# Mutating a minibinder against Corynebacterium acetyl-CoA acetyltransferase

The surface that this binder covers on Corynebacterium acetyl-CoA acetyltransferase is assembled from strands, helices and loops. It presents aromatic and aliphatic side chains, with charged and polar groups nearby.

Target sequence: MNTSTITRTHTTHTTFTSTLGTTTQPTHSPQPCTRSEESDPFFERFGQQLPRGLREEAQGMSWQEFIGTYGRIDTHHIRHLSQEKIGLGTFRFEADIDGTHREIVATGPINACTNLLSDMGRRIEILNFHQYRVFEGTVTFIRATNNRETCWAVGFGPSQELSAASVMSAASCRLYG

Starting binder, 63 residues: SALAFAAFLVYVFFDEEEVEALSEEEFEAFVREFLRIYRANGGDEDDEEEVEDYLRRRFGRPR

In silico complex, binder last:
């Protein structure tokens, strides 16, 4: 009998045709579905798996819990990120951060965001970067550290650069509050 | 396009069935919250009227 175990581990009620004896079959039941995909909130909504480290961390989260954990931006919100080429491989980036206009010279959107945040005392090192086009939106996941804490974050935008600004803003909040 | 990004954001941030069930007063609050999210996630502010019109058409709430 394993009914209580089902309710404790996850909301999975896959007792479908279960002939399970003593140990409920773990996630390796005869059913063919991949169990991590069933509990992956991003896969449930978009049909694409989260990056492995994030997927393991977020397993079983509701979508609202996932967004509120990894995508929350309370301060230092990098908005209206735009770029203008000013040299070979060099761009002037502009952004509004919490209502203040800022400029920085950088080689790309992520570099610009890290430099902007570093100038405000929020140094961030990026350990992993994953970016996907989903419908007409861009989703970015990063794993980031300030050498004291390490976190994942998610960001959304209509373009690669705006999605990157969103995810860097979220990571900044997770690492520095 | 702005409408395609707006459709994506509806899908990301809202439960369509819950939006469909809103009262008219609650729907107006939803539109305001949606536009806040739209701006926060890089939506082009010049397209907000078109986006609002889209939301009203999608959820059957013309002005």
């Amino acid at each position: 009998m394993n009914t209580s175990t089902i309710t404790r581990t996850h909301t999975t009620h896959t007792t479908f045709t279960s002939t399970l004896g003593t140990t409920t079959q773990p996630t390796h039941s005869p059913q063919p579905c991949t169990r991590s995909e069933e509990s992956d909130p991003f896969f449930e909504r978009f049909g694409q798996q989260l990056p492995r480290g994030l997927r393991e961390e977020a397993q079983g989260m509701s979508w609202q819990e996932f967004i509120g954990t990894y995508g929350r931006i309370d301060t230092h919100h990098i908005r209206h990120l735009s770029q203008e080429k000013i040299g070979l491989g060099t761009f002037r980036f502009e952004a509004d951060i919490d209502g203040t206009h800022r400029e920085i010279v950088a080689t790309g959107p992520i570099n610009a965001c890290t430099n902007l945040l570093s100038d405000m005392g929020r140094r961030i090192e990026i350990l992993n970067f994953h970016q996907y086009r989903v419908f007409e939106g861009t989703v970015t996941f990063i794993r980031a550290t300030n050498n004291r804490e390490t976190c994942w974050a998610v960001g959304f935008g209509p373009s690669q650069e705006l999605s990157a600004a969103s995810v860097m803003s979220a990571a900044s909040c997770r690492l520095y509050g | 396009s702005a409408l395609a990004f707006a459709a994506f954001l509806v899908y990301v941030f809202f439960d369509e069935e819950e939006v469909e069930a809103l009262s008219e007063e609650e729907f107006e609050a939803f539109v305001r919250e949606f536009l806040r999210i739209y701006r926060a996630n890089g939506g082009d502010e010049d397209d907000e009227e078109e986006v609002e019109d889209y939301l009203r058409r999608r959820f059957g709430r013309p002005r």

Initially, the binder's first helix lies against target residues that include Arg45, Phe46, Gly137 and Phe156, while its third helix reaches target His77 and Arg79. All structures and changes in binding described here come from computation, not experiment. Each variant is made from the template, the best design so far, and compared with it.

## Methionine in place of Val12

This mutation is predicted to be neutral. Methionine keeps valine's contacts with target Phe46 and Phe156 and the backbone hydrogen bond to Trp63. It adds packing against Trp63, but binder Phe8 loses target Phe135, so gain and loss may cancel. Valine stays.

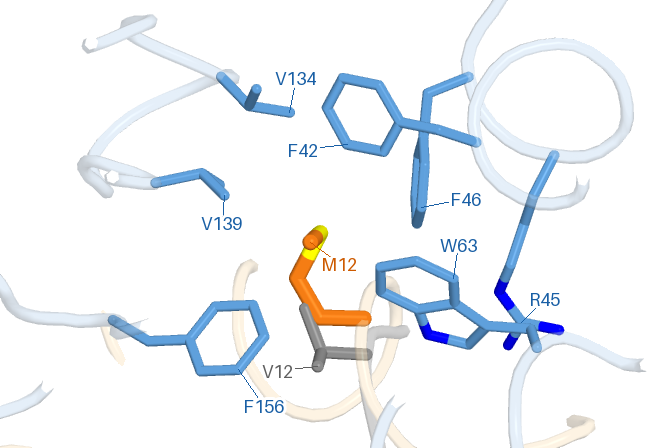
Methionine (orange) in place of Val12 (gray), with target residues in blue, including Phe46, Trp63 and Phe156. These views use one predicted model apiece and draw its polar contacts as dashes; the text counts only contacts that most of the models share.

## Arginine in place of Tyr11

With arginine here, the design is far less likely to bind, by the model. Tyrosine hydrogen-bonds with target Arg45 and rests against Arg45, Phe46 and Phe135, whereas the variant cannot be placed reliably. Repulsion from Arg45 is a plausible cause, and tyrosine is retained.

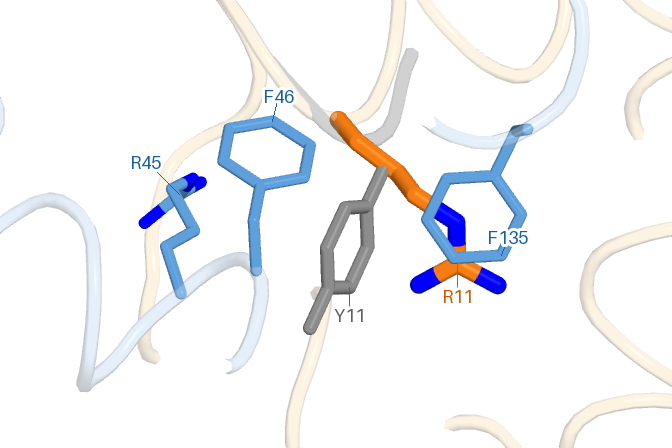
Arginine in place of Tyr11, with target Arg45, Phe46 and Phe135.

## Arginine in place of Phe5

The modelled interaction gets much weaker, and the mutation is dropped. Phenylalanine lies over target Gly137, Gly157 and Pro158; arginine yields no dependable complex. Glycines leave backbone exposed, which probably suits a flat ring better than a flexible, charged chain.

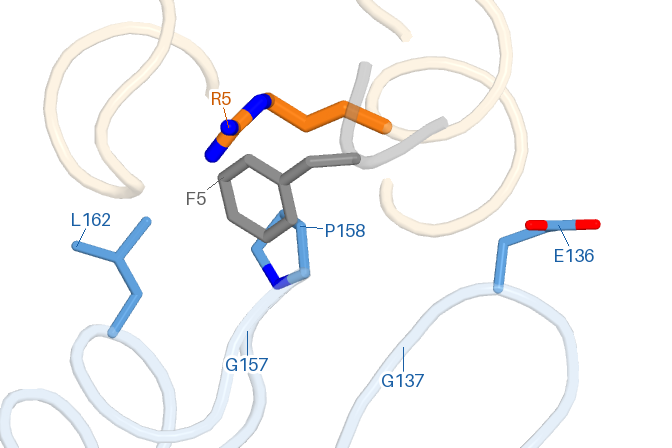
Arginine in place of Phe5, with target Gly137, Gly157 and Pro158.

## Phenylalanine in place of Asn41

Phenylalanine is predicted to be beneficial, and this variant becomes the template. Asparagine only grazes the target, while the ring packs against target Phe156, presumably burying more nonpolar surface. The binder also shifts: its Leu22 meets target Phe16, its Phe8 and Val12 lose some packing, and its Glu45 loses a salt bridge to target Arg79.

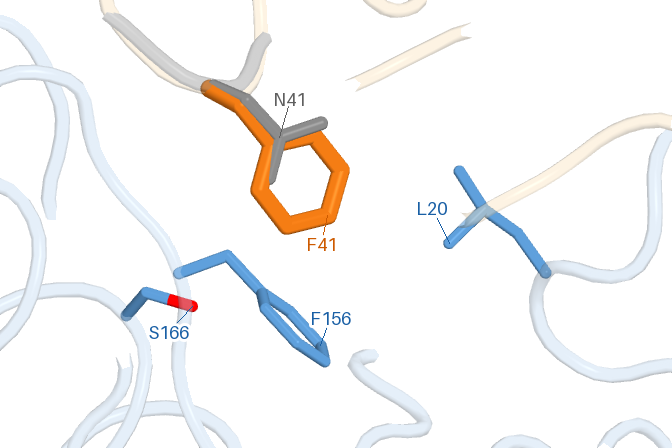
Phenylalanine in place of Asn41, with the old binder overlaid on the new pose and target Leu20, Phe156 and Ser166.

## Tyrosine in place of Phe5

With tyrosine, the modelled interaction gets stronger, so the mutation is carried forward. The ring still covers target Gly157 and Pro158 and now reaches Gly137, which the template's phenylalanine misses. Binder Glu45 also regains its salt bridge to target Arg79. The hydroxyl shows no hydrogen bond to the target here, so the benefit may come from better seating.

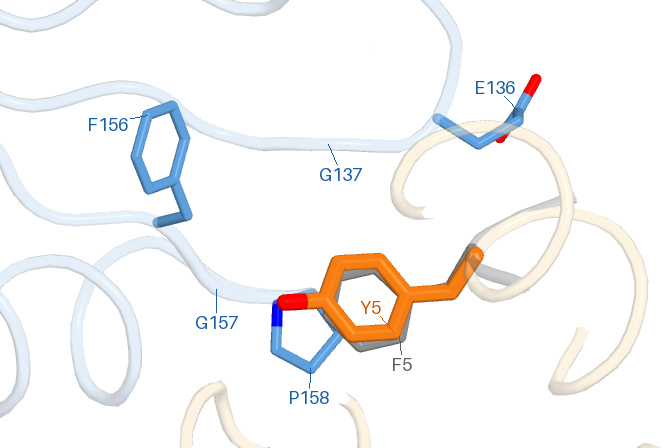
Tyrosine in place of Phe5, with target Gly137, Gly157 and Pro158.

## Histidine in place of Phe13

Histidine is predicted to be strongly deleterious and is not kept. Phenylalanine nestles against target Ile67 and Phe156, but histidine loses Phe156 and only brushes Ile67 and other target residues. A smaller, more polar ring seems a poor match for this hydrophobic patch.

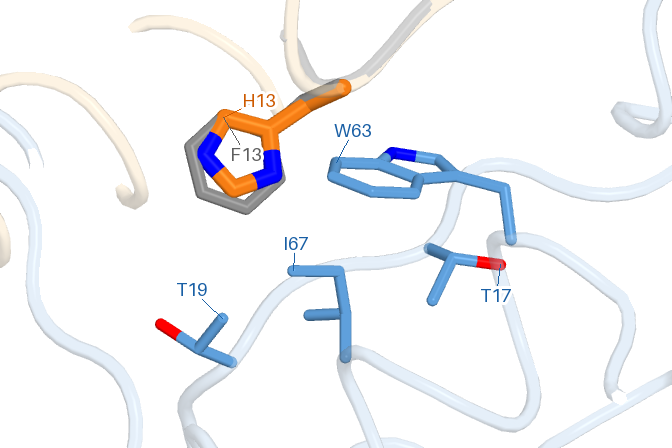
Histidine in place of Phe13, with the old binder overlaid on the new pose and target Trp63 and Ile67.

## Aspartate in place of Tyr11

By the model, this variant is about as likely to bind as the template, which stands. Aspartate keeps the backbone hydrogen bond to target Arg45 and contact with Phe46, but gives up tyrosine's other interactions with Arg45. The ring thus appears dispensable. Tolerance of aspartate but not arginine suggests that charge matters beside the positive Arg45.

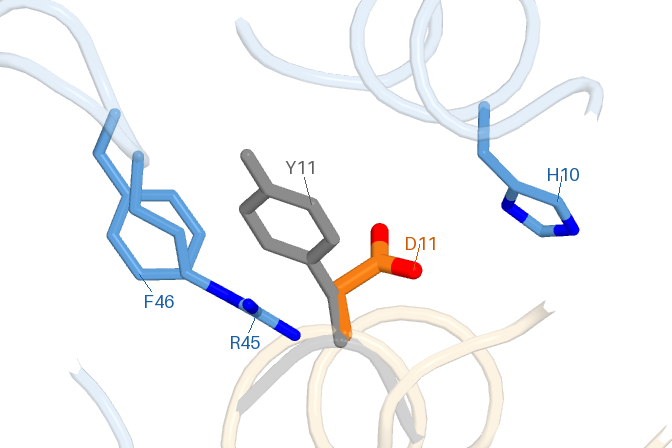
Aspartate in place of Tyr11, with the old binder overlaid on the new pose and target Arg45 and Phe46.

## Glycine in place of Ala4 and alanine in place of Glu20

Together, these mutations make the modelled interaction stronger, and both enter the template. Binder Ala4 packs against target Glu136, which glycine hardly reaches, and position 20 has no lasting target contact in either form. The binder shifts, but these contacts do not explain the gain, and neither mutation can be credited alone.

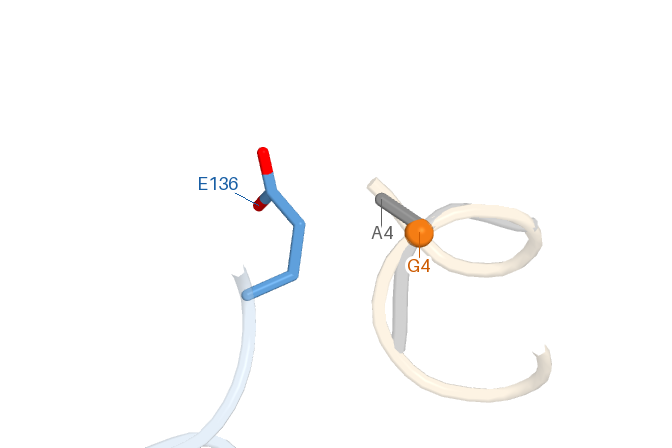
Glycine in place of Ala4, with the old binder overlaid on the new pose and target Glu136.

## Asparagine in place of Glu33 and tyrosine in place of Ala40

The pair is predicted to be deleterious and is discarded. Position 33 has no steady partner on the target either way. Tyrosine keeps alanine's backbone hydrogen bond to target His77, packs against His77 and Ile73, and bonds to the Ile73 backbone. Binder Ser1 and Val12 also gain contacts, but Phe8 loses target Phe46. That loss may matter, though the two mutations' effects cannot be separated.

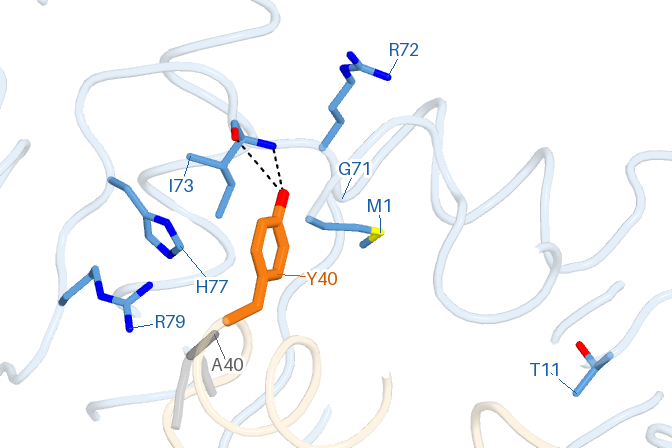
Tyrosine in place of Ala40, with target Ile73, His77 and Arg79.

## Isoleucine in place of Val12

Isoleucine makes the design less likely to bind, by the model, so valine remains. The larger side chain preserves valine's contacts and adds packing against target Phe46 and Trp63, while binder Phe8 again loses Phe46. Since methionine is tolerated in an earlier template, the difficulty may be stiff, branched bulk more than size alone.

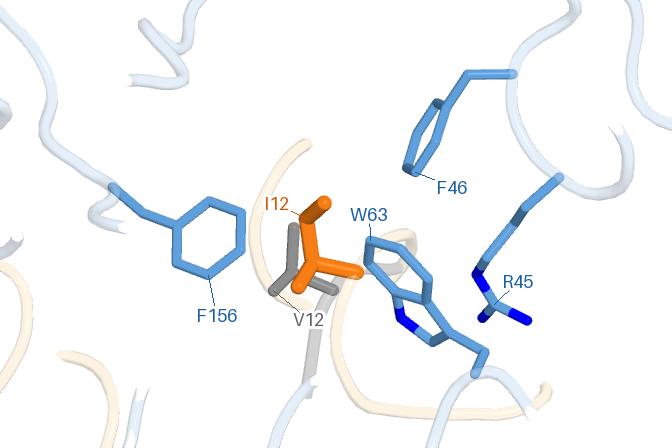
Isoleucine in place of Val12, with target Phe46, Trp63 and Phe156.

## Phenylalanine in place of Tyr5 and aspartate in place of Glu18

The modelled interaction gets weaker, and neither mutation is kept. Position 5 loses target Gly137, and the shorter aspartate loses glutamate's contacts with target Phe16 and Thr17, although binder Tyr11 gains target Leu20. This agrees with the earlier preference for Tyr5, but either mutation could be responsible.

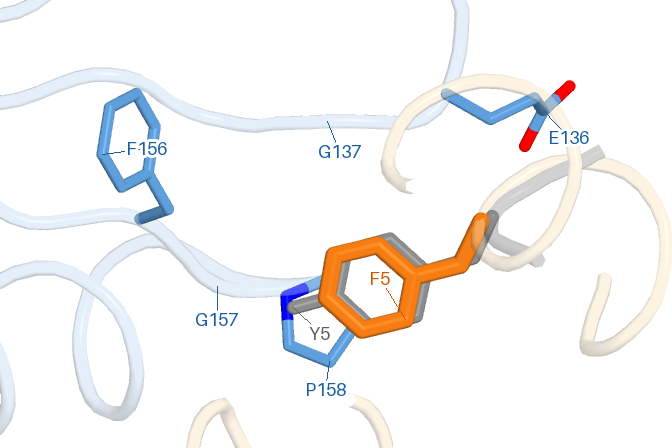
Phenylalanine in place of Tyr5, with target Gly137, Gly157 and Pro158.

## Aspartate in place of Glu48

Predicted binding is essentially unchanged, and the template stays. Both residues are acidic, and neither holds a contact with the target. Binder Glu45 loses a hydrogen bond to target His80, apparently at little cost.

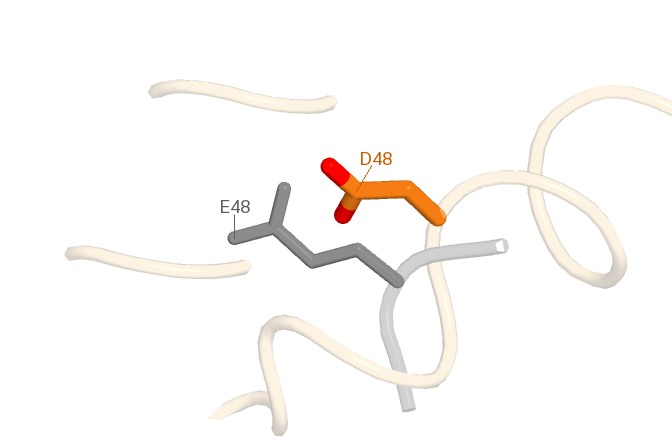
Aspartate in place of Glu48, with no target residue near enough to draw.

## Aspartate in place of Glu24

This exchange is predicted to be neutral and is not adopted. Position 24, in the third helix, engages the target in neither form, so shortening it while keeping its charge probably matters little.

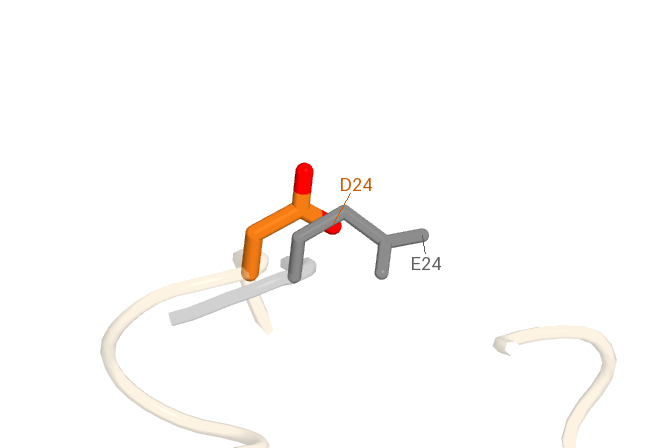
Aspartate in place of Glu24, with no target residue near enough to draw.

## Tyrosine in place of Phe14

The modelled interaction holds steady, and phenylalanine is retained. This loop residue trades packing against target Phe16 for a backbone hydrogen bond to target Arg45, perhaps an even exchange.

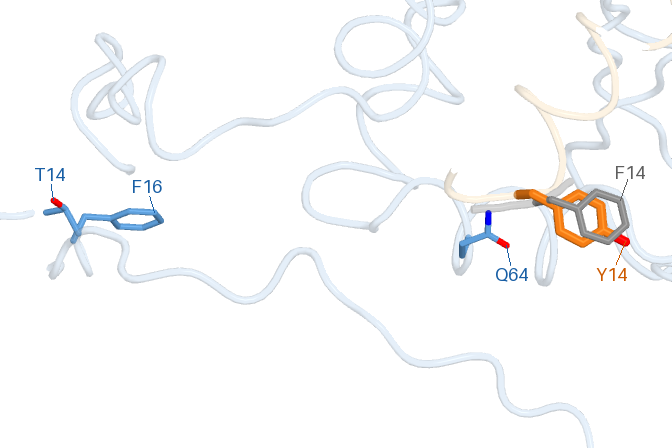
Tyrosine in place of Phe14, with target Thr14, Phe16 and Gln64.

## Leucine in place of Arg36

Leucine leaves the design about equally likely to bind, by the model, and is not carried forward. Arginine only skims target Thr9 and His13, and leucine has no persistent contact, suggesting that this third-helix charge contributes little.

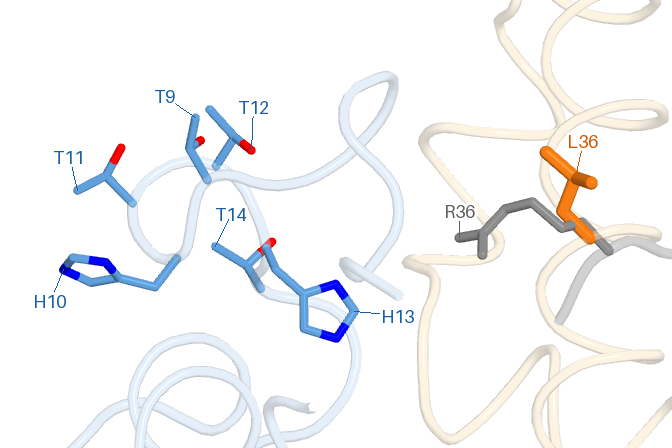
Leucine in place of Arg36, with target Thr9 through Thr14.

## Isoleucine in place of Val19 and asparagine in place of Phe41

The combination is predicted to be neutral, leaving the template unchanged. Position 19 makes no stable target contact with either residue. Asparagine gives up the ring's packing against target Ile73, His77, Phe156 and Ser166. Meanwhile, binder Tyr5 gains a hydrogen bond to the backbone of target Gly157, and binder Val12 meets target Phe46. These gains, or isoleucine itself, may compensate, so the advantage of Phe41 seems to depend on context.

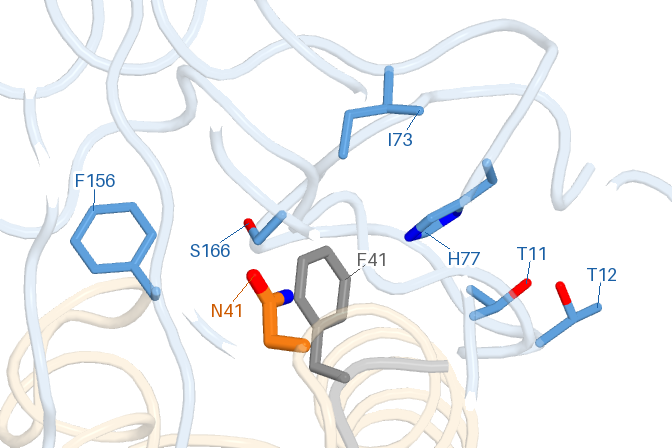
Asparagine in place of Phe41, with target Ile73, His77, Phe156 and Ser166.

## The final design

The best design has glycine in place of Ala4, tyrosine in place of Phe5, alanine in place of Glu20 and phenylalanine in place of Asn41. By the model, it is far more likely to bind than the starting design, and its interface is predicted with confidence.

Final sequence: SALGYAAFLVYVFFDEEEVAALSEEEFEAFVREFLRIYRAFGGDEDDEEEVEDYLRRRFGRPR

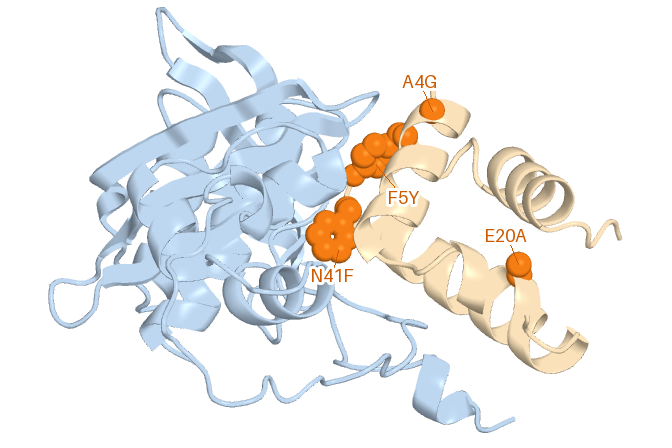
The final complex, with the target pale blue, the binder pale orange and side chains that differ from the start as orange spheres.

## What this target wants from a binder

The predictions favor a largely aromatic face on the first helix. Binder Phe8, Val12 and Phe13 gather around target Phe156, although Phe8 is never varied. Position 13 appears to need a nonpolar ring, and position 12 accepts valine or methionine. At position 5, tyrosine does best, lying over target Gly137, Gly157 and Pro158. Position 11 accepts tyrosine or aspartate beside target Arg45. From the third helix, Phe41 extends the hydrophobic cluster without appearing essential, while Gly4 and Ala20 are supported only as a pair.

The predictions argue most strongly against arginine at binder positions 5 and 11 and histidine at 13. They also disfavor isoleucine at 12, Asn33 combined with Tyr40, and Phe5 combined with Asp18. Extra contacts alone are a poor guide: both variants that separate binder Phe8 from target Phe46 add packing elsewhere, yet are predicted to bind less well.